Mutations in an antibody Fv designed against a RapZ C-terminal domain-containing protein

The target was a RapZ C-terminal domain-containing protein from the Parcubacteria group.

Target sequence: MITLMSWGHKYGNPPANFKFDVSYFKNPWREKETRYSNRETIISFMEQQEGVNKFINNLVQMLVDLNEQFEEEEVKVAICCSAGEYRSPAIVELIGKELSKRKVKCVINHSKESLI

Starting Fv, numbered sequentially along each chain: VH: QVQLVQSGAEVKKPGASVKVSCKASGYTFTNYVDHWVRQAPGQGLEWMGRIISDTGNTKYAPRLQDRVTMTRDTSTSTVYMELSSLRSEDTAVYYCARQQSVESLYWGQGTTVTVSS VL: DVVMTQSPLSLPVTLGQPASISCKSSQSLEDDDDYPGLNWFQQRPGQSPRRLIYEDSERDSGVPDRFSGSGSGTDFTLKISRVEAEDVGVYYCMQEYNFIMTFGQGTRLEIK

All structures and effects on binding described here were computed rather than measured, and are best read as informed guesses.

In the first trial, VH N57T + VL D33E was predicted to loosen the binder's hold on the target. VH N57 had hydrogen-bonded to the backbone of target S114, which the shorter threonine hardly reached. Glutamate at VL 33 kept the salt bridge to target R87, but its backbone hydrogen bond moved from target N27 to R30. Either mutation could have been responsible, and the starting design remained the current lead.

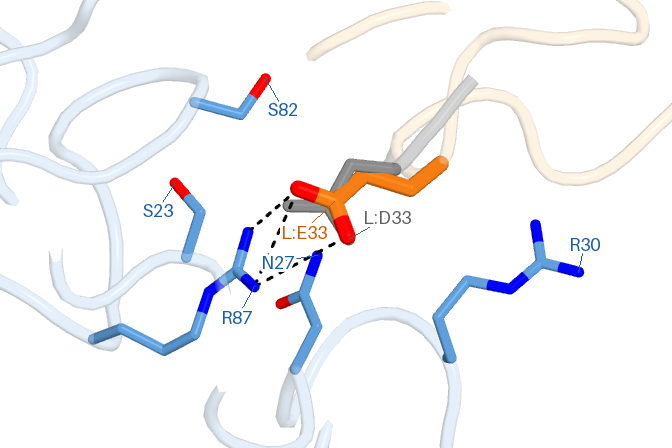
VL D33E is shown with the old side chain in gray, the new one in orange, and target S23, N27, R30, S82 and R87 in blue. Throughout, dashed lines are the polar contacts of just the one model drawn; the text counts only contacts that most of the models share.

Carrying VH D54S + VL Y97F, the binder was expected to attach less firmly. Serine gave up the aspartate's contacts with target N38 and R39 and bonded to the backbone of target L115 instead. Phenylalanine lacked the hydroxyl through which VL Y97 had bonded to target K10. A new salt bridge between VH R50 and target E113 apparently did not compensate, and the pair was dropped.

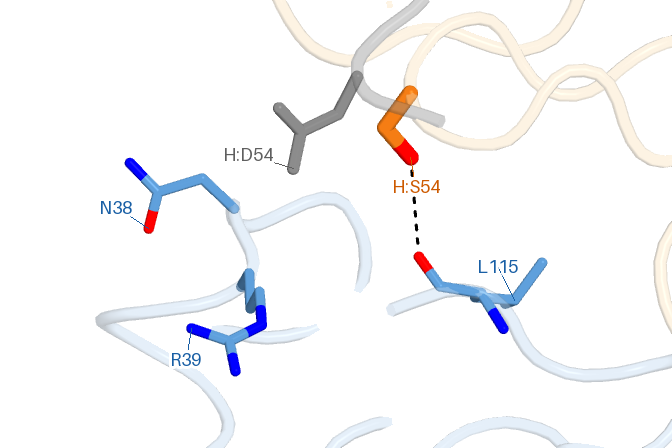
VH D54S is shown with target N38, R39 and L115.

The VL N98R + VL F99K variant was assessed next, and in the model it bound about as strongly as the current lead. Arginine left target E85 for a hydrogen bond to Y11, close to the like charge of target K10. Lysine retained the phenylalanine's contacts with target W29 and L115, lost that with Y36, and hydrogen-bonded to Y86. Gains and losses may have cancelled, and neither mutation was kept.

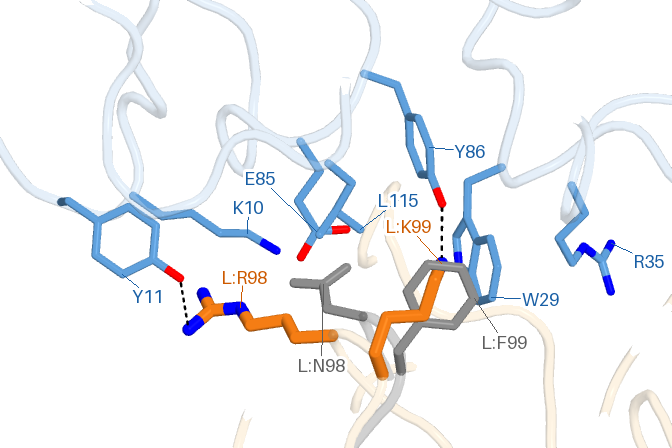
VL N98R + VL F99K is shown with target residues including K10, Y11, W29, E85, Y86 and L115.

With VH Q99Y + VL E96F present, the predicted hold loosened greatly. Both original residues had touched target Y36, the glutamine by packing and the glutamate by a hydrogen bond. The variant could not be placed reliably on the target, so its contacts were unknown. Two added rings may have crowded the target tyrosine, and both mutations were discarded.

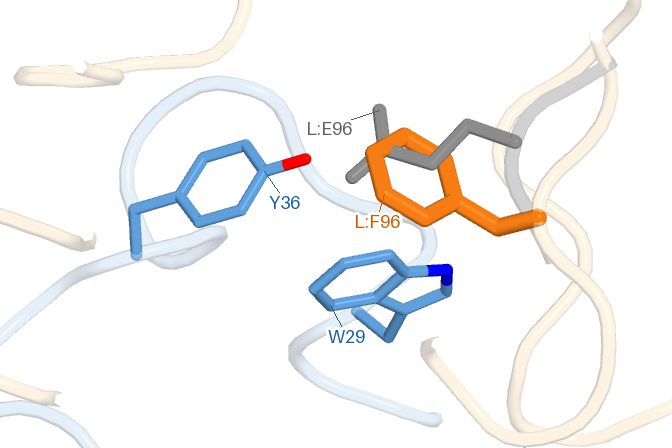
VL E96F is shown with target W29 and Y36.

Bearing VL M101W, the binder was predicted to attach more firmly. Neither methionine nor tryptophan at this CDR-L3 position made a lasting contact with the target, and the salt bridge from VH K59 to target E113 disappeared. The contacts did not explain the gain, although the larger side chain might have supported the loop. This variant became the current lead.

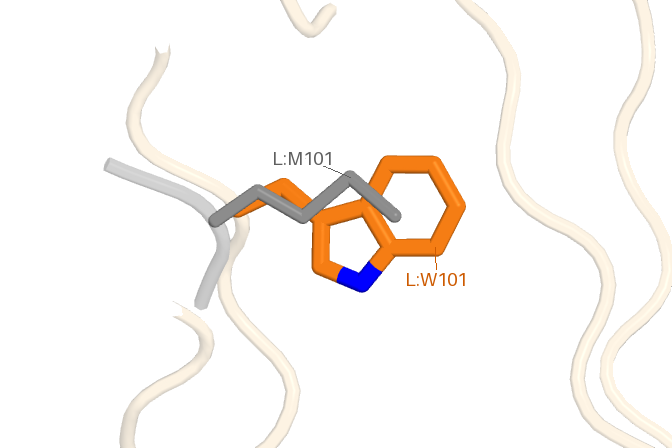
VL M101W is shown with no target residue near enough to be drawn.

When VL E96M was assessed, its computed binding was far weaker than that of the current lead. The glutamate had rested against target W29 and hydrogen-bonded to Y36, whereas the methionine variant gave no dependable bound structure. Methionine has a similar reach but no carboxylate, suggesting that filling the space was not enough. The glutamate stayed.

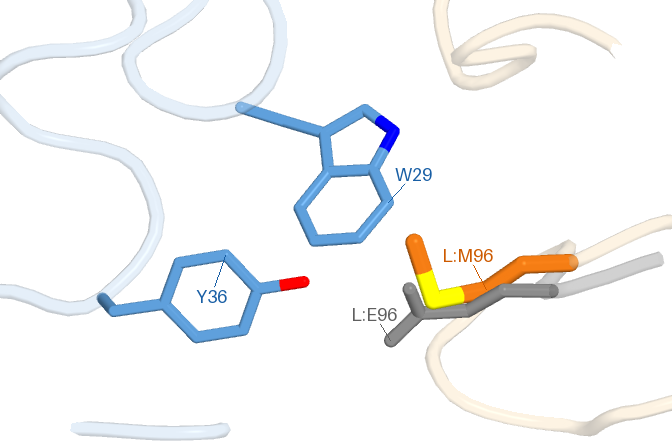
VL E96M is shown with target W29 and Y36.

With VH N31S + VL F99W in place, the modelled hold loosened. Serine kept the contacts with target Y36, S37 and N38 and added a hydrogen bond to the backbone of the last. Tryptophan preserved the phenylalanine's packing and bonded to target E85, while neighboring VL N98 lost its contact there. The contacts offered no clear cause, and despite its added hydrogen bonds the pair was set aside.

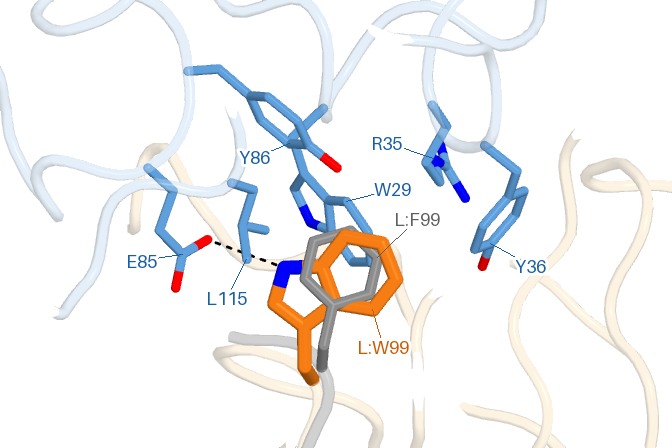
VL F99W is shown with target W29, R35, Y36, E85, Y86 and L115.

Carrying VL Y35I, the binder was expected to attach less firmly. The tyrosine had bonded to target W29 through its backbone, whereas isoleucine lay against target W29 and R30. Nearby, VL D32 lost its salt bridge to target K10 and VL D34 its backbone bond to target W29. A beta-branched residue may have disturbed this stretch of CDR-L1, and it was not retained.

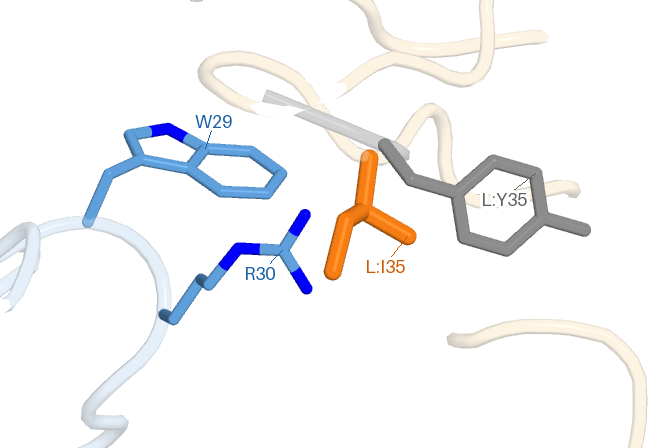
VL Y35I is shown with target W29 and R30.

The next trial assessed VL D32R, which was predicted to bind less strongly than the current lead. The aspartate's salt bridge to target K10 was lost, and arginine offered only a bond from its backbone to target R30. VL D34 also lost its hydrogen bond to target S82. A positive charge probably suited this basic patch poorly, and the aspartate remained.

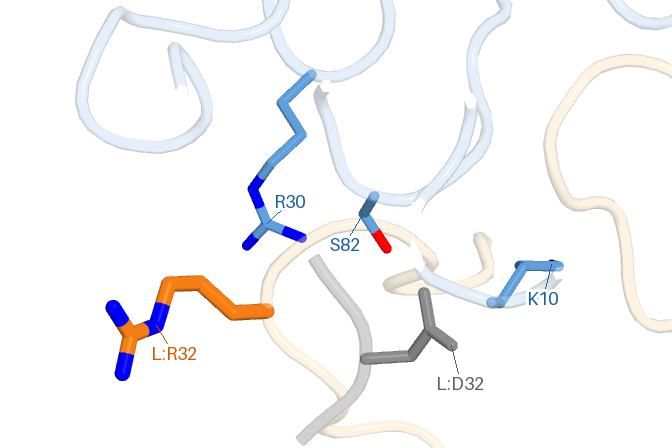
VL D32R is shown with target K10, R30 and S82.

Once VH V102D was introduced, the predicted hold loosened sharply. This CDR-H3 valine had nestled against target K32, R35 and Y36. Aspartate formed a salt bridge with target R35 but lost the other two neighbors. Lysine and arginine have long nonpolar stems, and covering these and the tyrosine ring seemed to matter more than pairing charges. The valine was kept.

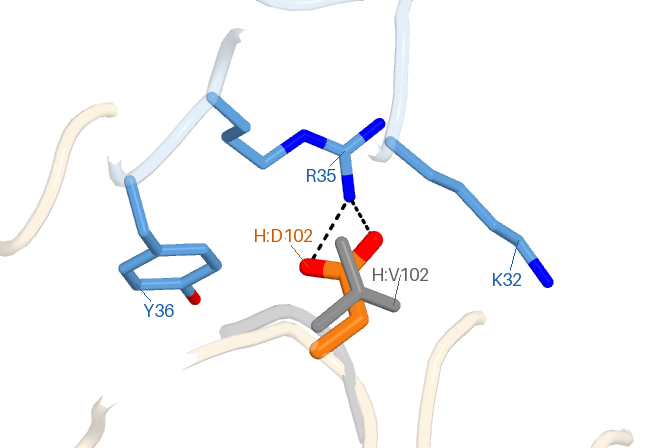
VH V102D is shown with target K32, R35 and Y36.

Bearing VH D54E + VL N98Y, the binder attached more firmly in the model. Glutamate preserved the contacts with target N38 and the R39 backbone, and added packing against R39. At VL 98, asparagine had touched only target E85, whereas tyrosine also reached target W29, A83 and L115 and hydrogen-bonded to N27. The ring plausibly filled unused space, though this trial alone could not divide the credit. Both mutations entered the current lead.

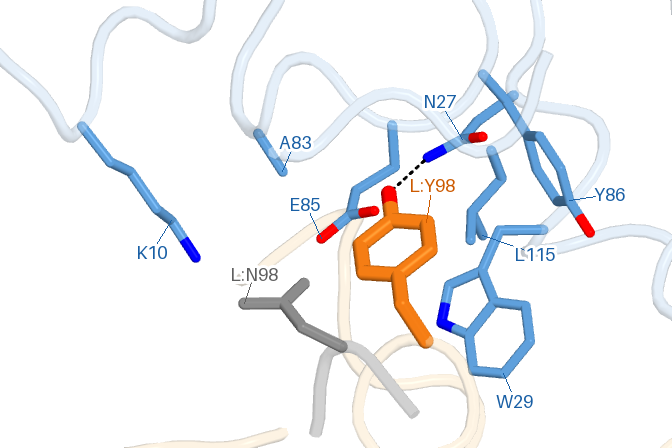
VL N98Y is shown with target residues including N27, W29, A83, E85 and L115.

On assessment, VH R50K + VL E96R gave far weaker predicted binding than the current lead. VH R50 had only grazed target L115, and lysine gained a salt bridge to target E85. Arginine at VL 96 still touched target W29 and bonded to Y36, but VL Y98 lost its bond to target N27. These shifts hardly explained so large a decline. The charge reversal beside a basic target surface may have contributed, and neither mutation was kept.

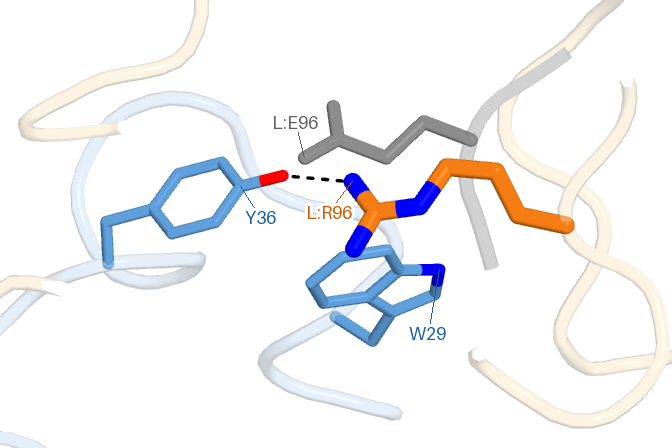
VL E96R is shown with target W29 and Y36.

With VH N31H + VL Y35F present, the hold was predicted to tighten. In CDR-H1, asparagine had bonded to the backbone of target S37 and touched N38. Histidine bonded to the backbone of target Y36 and lay along both S37 and N38. Phenylalanine kept the backbone bond that VL Y35 by then made to target R30, suggesting that the hydroxyl was dispensable. The two effects were not separated, and the pair joined the current lead.

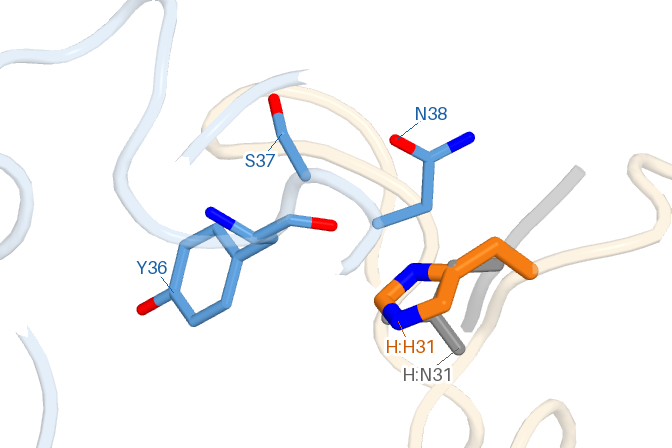
VH N31H is shown with target Y36, S37 and N38.

Carrying VL D34I + VL E96D, the binder was expected to attach less firmly. VL D34 had made a salt bridge to target K10 and hydrogen bonds to W29 and S82, whereas isoleucine merely brushed target W29. The shorter acid at VL 96 still bonded to target Y36 but no longer packed against it. Either loss could have mattered, and the current lead was unchanged.

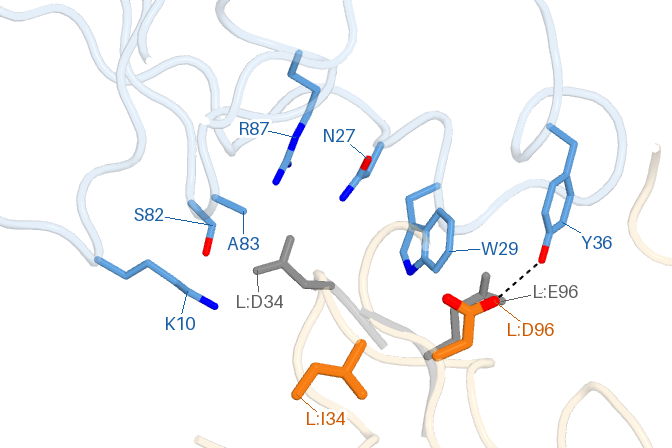
VL D34I + VL E96D is shown with target residues including K10, W29, Y36 and S82.

The reversion VL Y98N was then assessed, and its computed binding fell far below that of the current lead. Asparagine touched and hydrogen-bonded to target E85 but surrendered the tyrosine's contacts with target N27, W29, A83 and L115. This single mutation isolated the value of the tyrosine, which probably lay in its broad reach, and VL Y98 was retained.

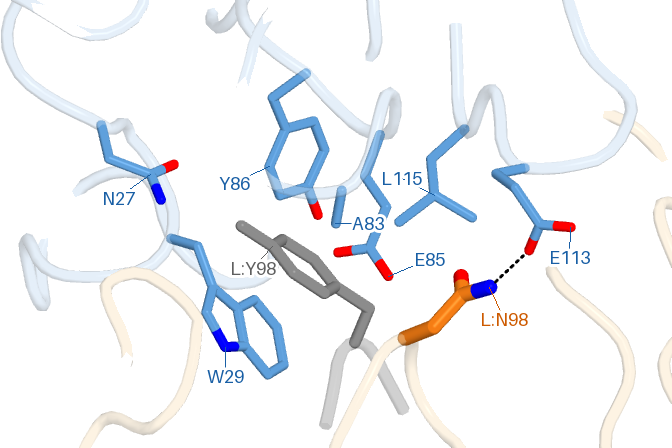
VL Y98N is shown with target residues including N27, W29, A83, E85 and L115.

The best design overall carried VH N31H + VH D54E + VL Y35F + VL N98Y + VL M101W. It was predicted to bind far better than the starting design, with a confidently modelled interface.

Final sequence: VH: QVQLVQSGAEVKKPGASVKVSCKASGYTFTHYVDHWVRQAPGQGLEWMGRIISETGNTKYAPRLQDRVTMTRDTSTSTVYMELSSLRSEDTAVYYCARQQSVESLYWGQGTTVTVSS VL: DVVMTQSPLSLPVTLGQPASISCKSSQSLEDDDDFPGLNWFQQRPGQSPRRLIYEDSERDSGVPDRFSGSGSGTDFTLKISRVEAEDVGVYYCMQEYYFIWTFGQGTRLEIK

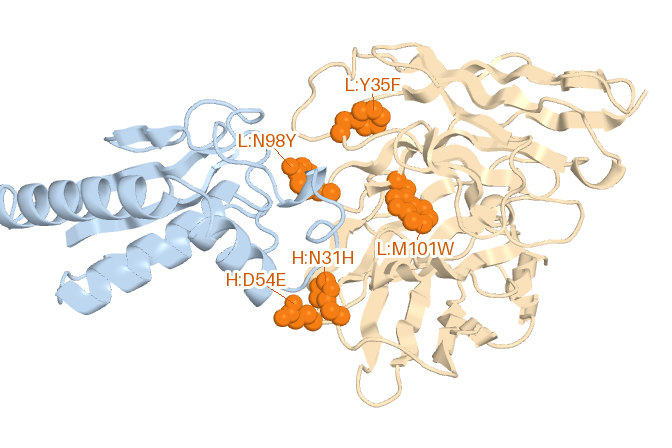
The whole final complex is shown with the target in pale blue, the binder in pale orange, and the side chains that differ from the start as orange spheres.

The predictions favored a binder that surrounded target W29 and Y36 with both packing and well-placed polar groups. In CDR-L3 this meant glutamate at VL 96 and tyrosine at VL 98, with tryptophan at VL 101 helping from outside the contact surface. Phenylalanine served at VL 99, although lysine was tolerated alongside VL N98R. CDR-H3 completed the packing around target Y36 with VH Q99 and the small, nonpolar VH V102.

Beside this center, the predictions favored aspartates at VL 32, 33 and 34 facing target K10 and R87, followed by an aromatic residue at VL 35. Histidine at VH 31 and glutamate at VH 54 lined the target segment from Y36 to R39, though each was tested only as part of a pair. The changes to avoid were removing the carboxylate at VL 96, reversing the charge at VL 32, placing isoleucine at VL 35, shrinking VL Y98, and trading the packing of VH V102 for a charge. An added salt bridge or hydrogen bond was, by itself, a poor guide to predicted binding.